The target was a GIY-YIG domain-containing protein from Flavobacteriales, or possibly one domain of it. Its binding site combined a patch of β-strands with neighbouring helices and loops.

Target sequence: MKPGFVYIMTNKNHTTLYTGVTSNLPKRVQQHKETYYEQSFTSRYKLYILVYWESFQEIGDAIFREKQIKAGSRQKKLDLINSINPEWRDLTGDIENIMDPF

The binder was a 124-residue nanobody with this starting sequence: QVQLQESGGGLVQAGGSLRLSCTTSGFTFNLFAMSWFRQAPGEEREFVGAISWNGDSTDYADSVKGRFTISRDNAKNTFYLQMNSLKTEDTAVYYCAKLAGGINARSESFVDYWGQGTQVTVSS

Here is the predicted structure of the unmutated complex.
Amino acid sequence: MKPGFVYIMTNKNHTTLYTGVTSNLPKRVQQHKETYYEQSFTSRYKLYILVYWESFQEIGDAIFREKQIKAGSRQKKLDLINSINPEWRDLTGDIENIMDPF
Amino acid sequence: QVQLQESGGGLVQAGGSLRLSCTTSGFTFNLFAMSWFRQAPGEEREFVGAISWNGDSTDYADSVKGRFTISRDNAKNTFYLQMNSLKTEDTAVYYCAKLAGGINARSESFVDYWGQGTQVTVSS
Repeated sequence: MKPGFVYIMTNKNHTTLYTGVTSNLPKRVQQHKETYYEQSFTSRYKLYILVYWESFQEIGDAIFREKQIKAGSRQKKLDLINSINPEWRDLTGDIENIMDPF
Repeated sequence: QVQLQESGGGLVQAGGSLRLSCTTSGFTFNLFAMSWFRQAPGEEREFVGAISWNGDSTDYADSVKGRFTISRDNAKNTFYLQMNSLKTEDTAVYYCAKLAGGINARSESFVDYWGQGTQVTVSS
């Protein structure tokens, strides 16, 4: 079984939301932060703050969930974020070891 | 097959204590937050508390703060509710719940699997 994660990234001003799916959440979030890479001219690469995530036992379920969230309104995304992260903290530190075995 | 099995319920006098356990199998326990809910007869099921995937964050309903403590043992795939200073209004069926993600959440909309429940009865 390959786990999956759905996540939402935002910029400093919280004006743009990006929904994604990955099998390795810490790695993908780090890629967002690092790839403000040179091609990050402009706002699209300012999406480096992790504000929401969900874990799934199987990546296929995460892919389905990601499609649901992407199809929804901006307000639905805000509702998800506010339900678990009303302070809009950067959640990167909370997930650093999530791929590690216990 | 995801399984959540509650144990530890029973009859206790007001002011007493009980510890509930939820033994889990069929999923990778340490990827997910876990929650306790309860339901008294004739009432809607209500949030009791939740703990994040790694145990670093907990959240409690106002009615139980300071009296109930949630913990988890990821090595044993087990989730606990320590209930102290019990009151008669704590009488309910208590449900262990697996959340769909690793972050605490209060809403049932984040629950993807429920246990069968265990009865807690607090007598005066």

Residues are numbered sequentially along each chain, not by an antibody scheme. All structures and outcomes here are computed predictions, and none was tested by experiment.

In the starting model, the binder's CDR1 lay against target Phe5, Ser55 to Gln57, and Phe102. In CDR2, binder Trp53 rested on the target's own Trp53, Asn97 and Ile98, while CDR3 reached target Trp53, Ser55, Ser83 and Ile84. Each trial altered the best design so far, the incumbent, and was compared with it.

Against the target, G102F in the first trial made for a far worse predicted binder. Gly102 in CDR3 had hydrogen-bonded through its backbone to target Ser55, and with phenylalanine there the nanobody could not be placed reliably. A backbone held so close to a target strand probably left no room for a ring.

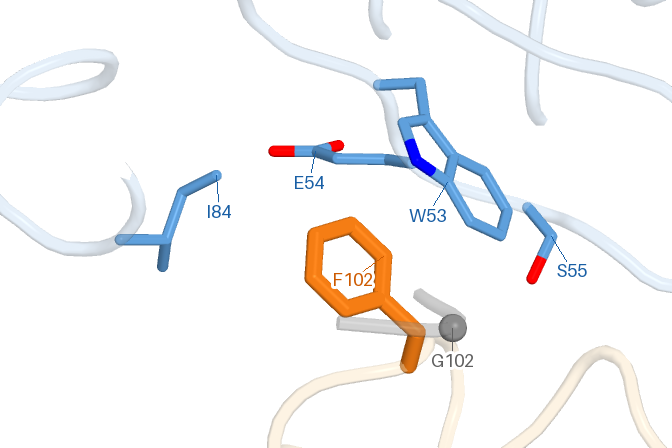
The G102F change, with the old residue in gray, the new one in orange, and target Trp53, Glu54, Ser55 and Ile84 in blue. Dashes in these pictures mark polar contacts in a single prediction; some don't hold up in repeat predictions, and the text doesn't count them.

Taken alone, the I103L variant was predicted to bind about as tightly as the incumbent and was not kept. Leucine at this CDR3 position covered target Trp53 and Ile84 as isoleucine had, although binder Phe32 lost touch with target Gln57. The hydrophobic patch apparently accepted either branching pattern.

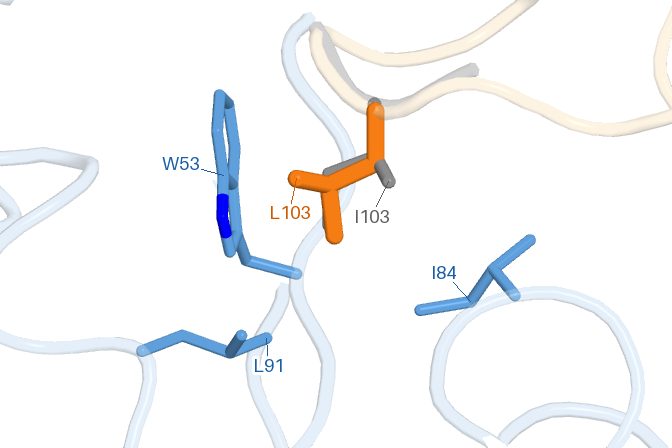
The I103L change beside target Trp53, Ile84 and Leu91.

The A105Y change seemed to hurt predicted binding badly. Ala105 in CDR3 had only grazed target Ile84, and the tyrosine variant had no dependable binding arrangement. A light contact need not mean spare room, and the large ring may have crowded the target or disturbed the loop.

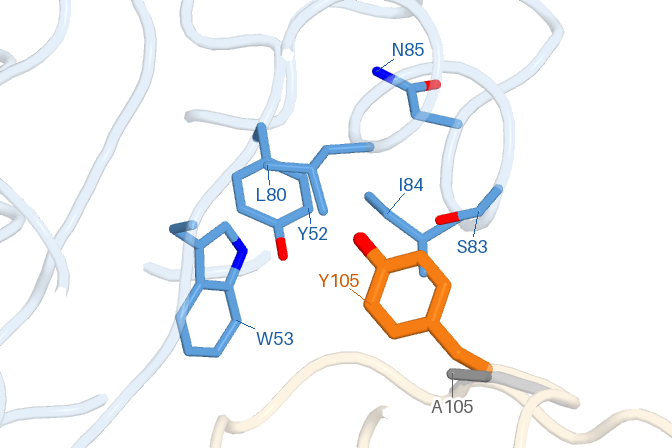
The A105Y change, laid onto the earlier design's pose, near target Tyr52, Leu80, Ser83 and Ile84.

The bottom line on L31Y/G101T/G102Y was much poorer predicted binding. Leu31 in CDR1 had rested on target Phe5, the backbones of binder Leu31 and Gly102 had bonded to target Ser55, and Gly101 in CDR3 had skimmed target Glu54 and Ser55. No convincing complex emerged. An aromatic residue at binder position 102 echoed the first trial, but the blame could not be apportioned.

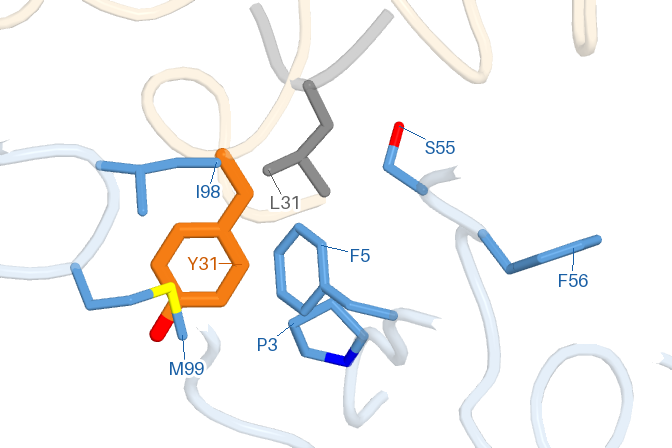
The L31Y change among target Pro3, Phe5, Ser55 and Ile98.

In the next trial, F27N made for a much weaker binder in the model. Phe27 in CDR1 had hardly met target Gln57, yet with asparagine the nanobody's placement became uncertain. The contacts did not explain this. Phenylalanine here often supports the fold of CDR1, so the cost may have been internal.

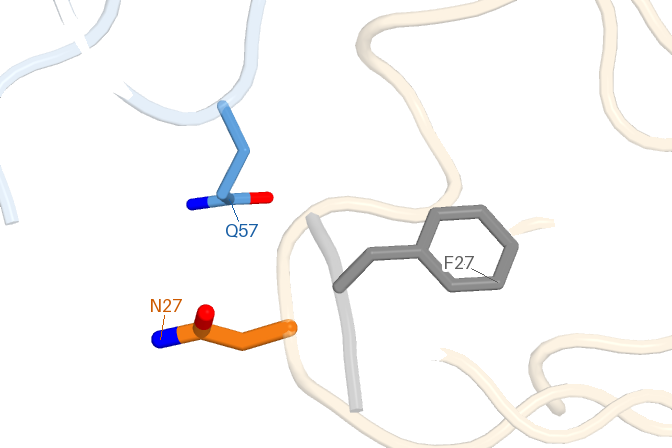
The F27N change, laid onto the earlier design's pose, beside target Gln57.

The L31F/N54M/G101N variant was expected to bind far less tightly than the incumbent. It altered all three binder loops: Leu31 on target Phe5, Asn54 at the fringe of target Asp94, and Gly101 near target Glu54 and Ser55. With no trustworthy structure of the new complex, the responsible change remained unknown.

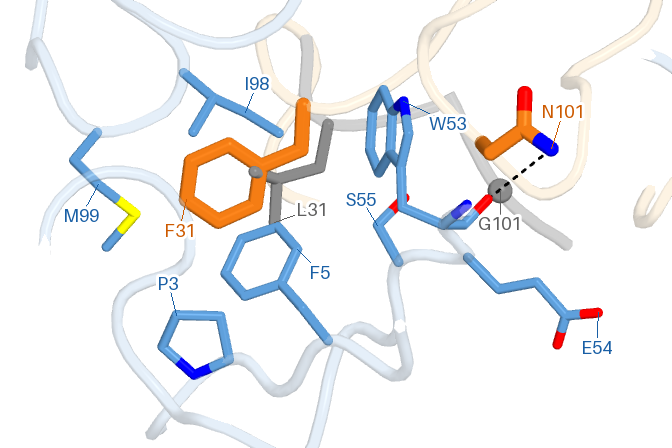
The L31F and G101N changes with target Phe5, Trp53, Glu54, Ser55 and Ile98.

The N104V change seemed to help predicted binding, and the variant became the incumbent. This CDR3 residue only brushed target Ile84 both before and after, and binder Phe32 lost its contact with target Gln57, so the contacts did not account for the gain. Valine may have favored a suitable loop shape or sat more easily than asparagine beside a hydrophobic surface.

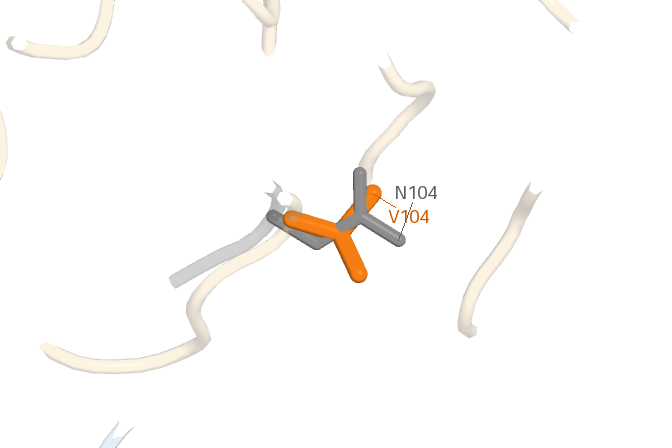
The N104V change, with no target residue close enough to be drawn.

For L31F, the verdict was poorer predicted binding. Binder Leu31 now lay against target Pro3 and Phe5. Phenylalanine kept both contacts and the backbone bond to target Ser55, and also reached target Ile98. Touching more of the target was therefore not enough, perhaps because a flat, rigid ring fitted this surface less comfortably than leucine.

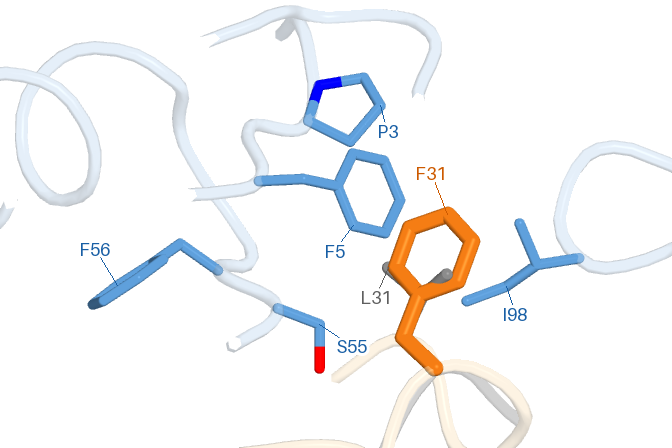
The L31F change against target Pro3, Phe5, Ser55 and Ile98.

Against the target, A100R made for a better predicted binder and was carried forward with N104V. Ala100 in CDR3 had made no lasting contact. Arginine reached target Glu54 to form a salt bridge and lay along target Phe56. It also approached the positively charged target Arg65, but the new attractions apparently outweighed that repulsion.

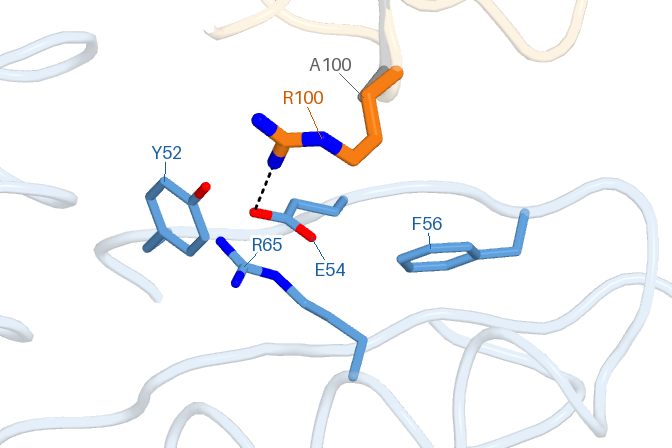
The A100R change with target Tyr52, Glu54, Phe56 and Arg65.

The S57R/I103E/V104M variant was predicted to bind more tightly than the incumbent and replaced it, retaining Arg100. In CDR2, Ser57 had lacked a steady partner, whereas Arg57 formed a salt bridge with target Asp94, though near the like-charged target Arg89. Binder Glu103 kept isoleucine's packing against target Trp53 and Ile84, extended it to Leu91 and hydrogen-bonded to that tryptophan, while bringing its negative charge close to target Asp94.

Binder Met104 remained peripheral, just touching target Ser83 and Ile84, and binder Arg100 came off target Phe56. The new salt bridge was a plausible contributor, but no change could be credited individually.

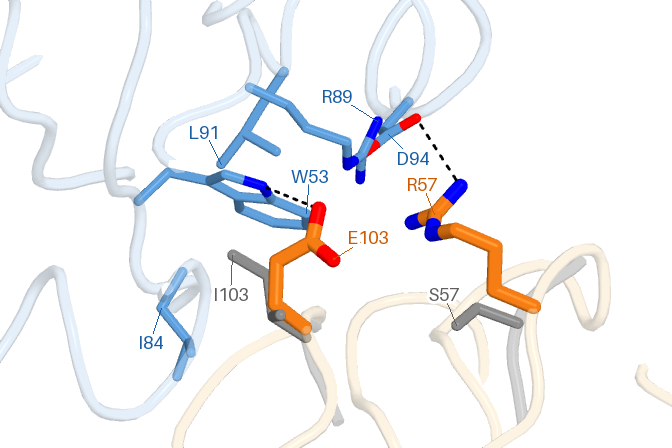
The I103E and S57R changes with target Trp53, Ile84, Arg89, Leu91 and Asp94.

The L31F/R100V/E103Y combination seemed to do severe harm to modelled binding. Binder Phe31 added a contact with target Pro3, but Val100, short and uncharged, gave up the salt bridge to target Glu54. Binder Tyr103 still covered target Trp53, Ile84 and Leu91 without glutamate's hydrogen bond, and binder Gly102 lost its backbone bond to target Ser55. Packing apparently could not make up for these polar losses, and L31F had already been unfavorable alone.

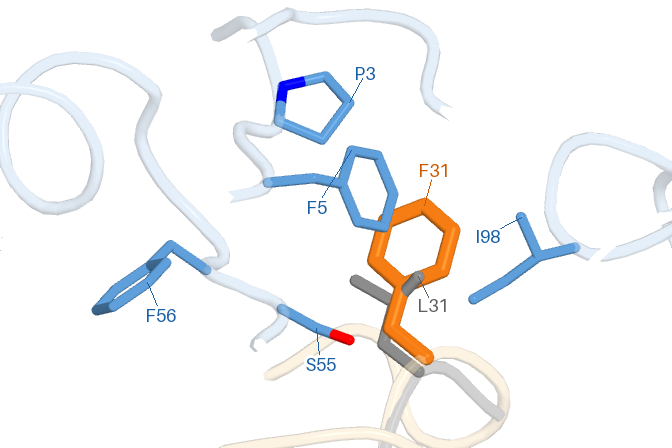
The L31F change near target Pro3, Phe5, Phe56 and Ile98.

The upshot of L31R/F32S/G102A was far poorer predicted binding, with no well-defined complex. Binder Leu31 had sat on target Phe5 and Ile98, and binder Phe32 on target Ser55 and Phe56. The trial put a charge on a hydrophobic patch, removed an aromatic contact and added a methyl group where CDR3 bonded to target Ser55. Any of these could have been costly.

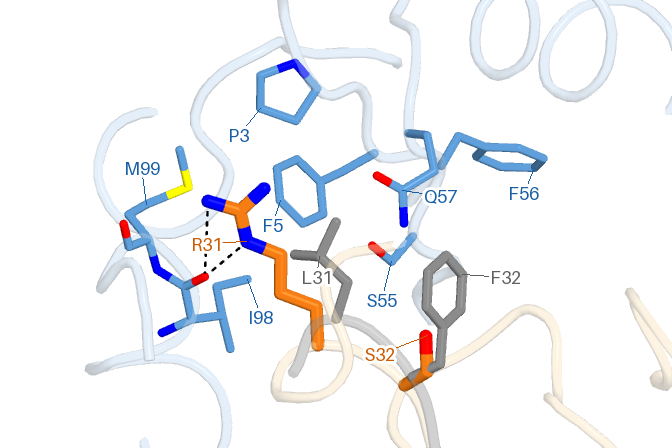
The L31R and F32S changes with target Phe5, Ser55, Phe56, Gln57 and Ile98.

Together, T28L/N30M/G102L made for a far worse binder by prediction. In CDR1, Thr28 had hydrogen-bonded to target Gln57 and Asn30 had leaned on target Phe102. The variant could not be positioned with any assurance. Losing binder Gly102 was a natural suspect after the first trial, although this combination did not isolate it.

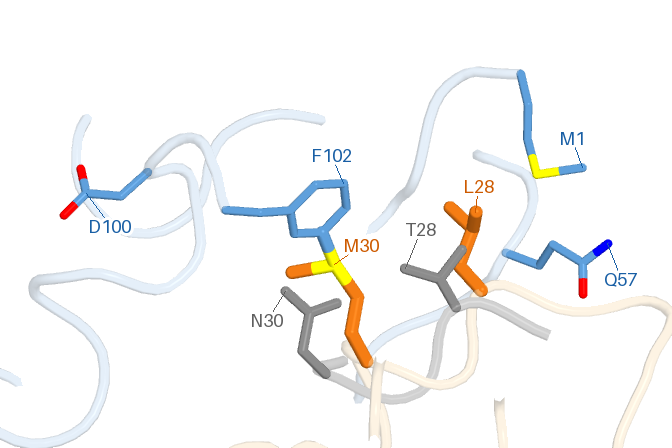
The T28L and N30M changes near target Met1, Gln57, Asp100 and Phe102.

Taken alone, N30L was expected to bind about as well as the incumbent, which stayed in place. The binder side chain exchanged target Phe102 for the neighbouring Pro101, and binder Leu31 picked up target Pro3. The target's C-terminal tail seemed to offer alternative contacts of similar value.

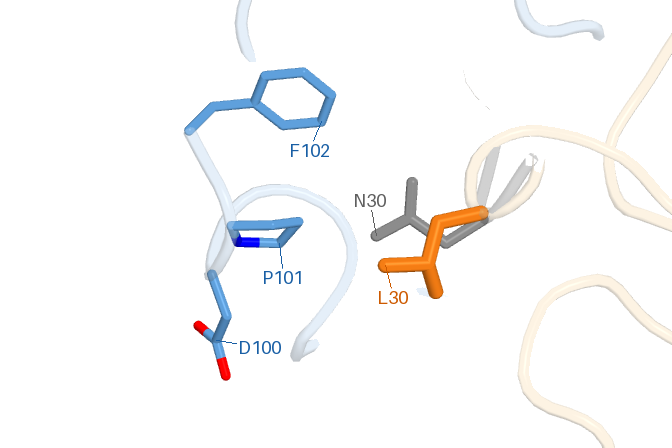
The N30L change beside target Asp100, Pro101 and Phe102.

The R100Q/G101Y/M104T changes appeared to weaken predicted binding sharply, leaving no credible bound arrangement. Neutral glutamine could not reproduce the salt bridge from binder Arg100 to target Glu54. Tyrosine added bulk beside target Glu54 and Ser55, while threonine replaced a methionine that had only skirted the target. Their separate costs could not be read from this trial.

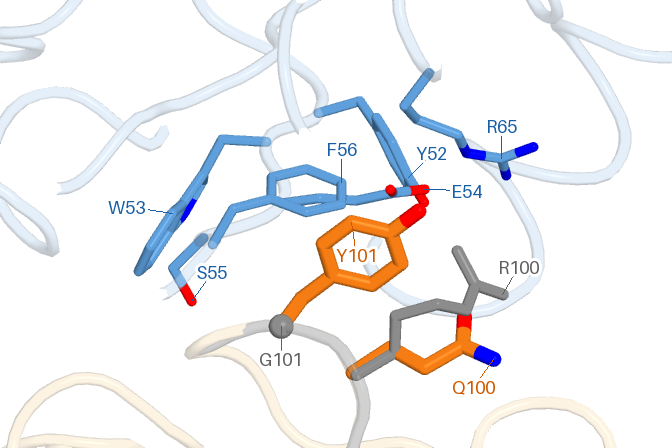
The G101Y and R100Q changes, laid onto the earlier design's pose, near target Glu54, Ser55, Phe56 and Arg65.

The bottom line on E103P was essentially unaffected predicted binding, so the incumbent kept Glu103. Proline still pressed against target Trp53 and Ile84. It lost the hydrogen bond and the contact with target Leu91, but also removed the like-charge pairing with target Asp94. These effects may have cancelled, and glutamate was evidently dispensable in the model.

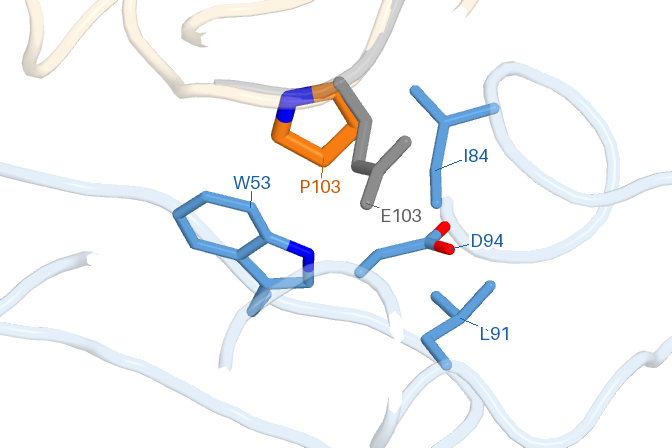
The E103P change with target Trp53, Ile84, Leu91 and Asp94.

Against the target, G101Y made for a much worse predicted binder. Where glycine had scarcely touched, binder Tyr101 packed against target Glu54 and hydrogen-bonded to it. However, binder Glu103 lost its hydrogen bond to target Trp53 and its contact with target Leu91. Proline had shed those same contacts harmlessly, so their loss here more likely signalled a strained or displaced CDR3 than caused the decline.

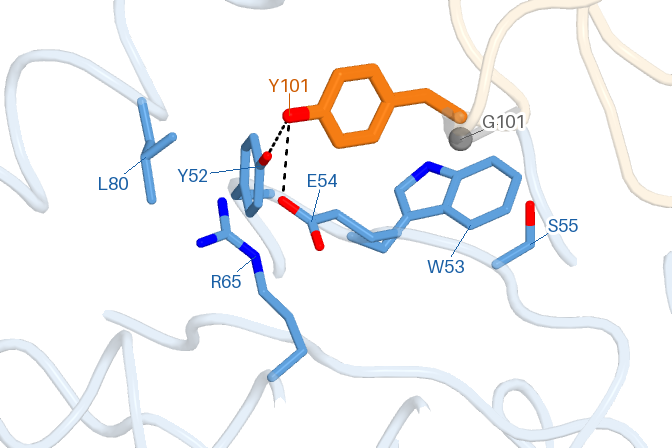
The G101Y change among target Tyr52, Trp53, Glu54, Ser55 and Arg65.

On its own, the T28L variant was computed to bind about as tightly as the incumbent and was not adopted. Binder Leu28 kept the backbone hydrogen bond to target Gln57 and traded threonine's side-chain bond for packing against target Gln57 and Phe102. Binder Phe32 also regained target Gln57, and binder Glu103 touched target Asp94. The exchange looked roughly even.

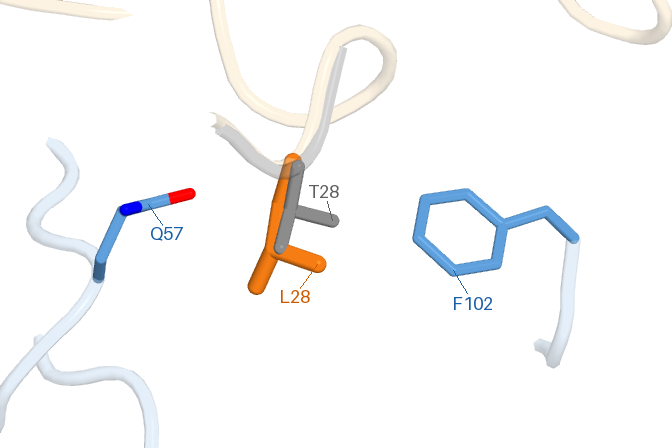
The T28L change beside target Gln57 and Phe102.

The best design overall carried S57R/A100R/I103E/N104M. It was predicted to bind far better than the starting nanobody, with a well-defined modelled interface.

Final sequence: QVQLQESGGGLVQAGGSLRLSCTTSGFTFNLFAMSWFRQAPGEEREFVGAISWNGDRTDYADSVKGRFTISRDNAKNTFYLQMNSLKTEDTAVYYCAKLRGGEMARSESFVDYWGQGTQVTVSS

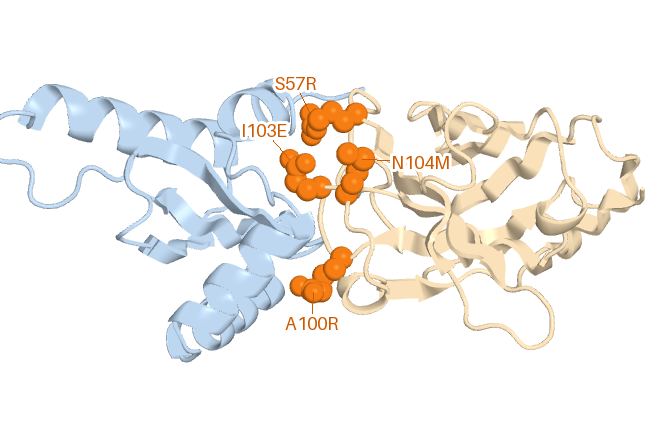
The whole final complex, with the target in pale blue, the binder in pale orange and the side chains that differ from the start as orange spheres.

The predictions favored a binder that fitted closely along the target's Trp53 to Gln57 stretch, with backbone hydrogen bonds from binder positions 28, 31 and 102. They preferred glycine at binder positions 101 and 102, where every variant with a replacement fared far worse, although only aromatic replacements were tried alone. Leucine suited binder position 31 better than phenylalanine. Binder Phe32, Trp53 and Phe110 supplied aromatic packing, though their individual worth was not tested.

Around that core, the predictions favored arginine at binder position 100, facing target Glu54, and, as part of a combined change, at position 57, facing target Asp94. Binder position 103 accepted several modestly sized side chains able to cover target Trp53 and Ile84. Position 104 did better with valine than asparagine and held methionine in the best design, while positions 28 and 30 tolerated leucine without benefit. The changes to avoid, by these predictions, were aromatic bulk at binder positions 31, 101, 102 and 105, and replacing binder Phe27 with a small polar residue such as asparagine.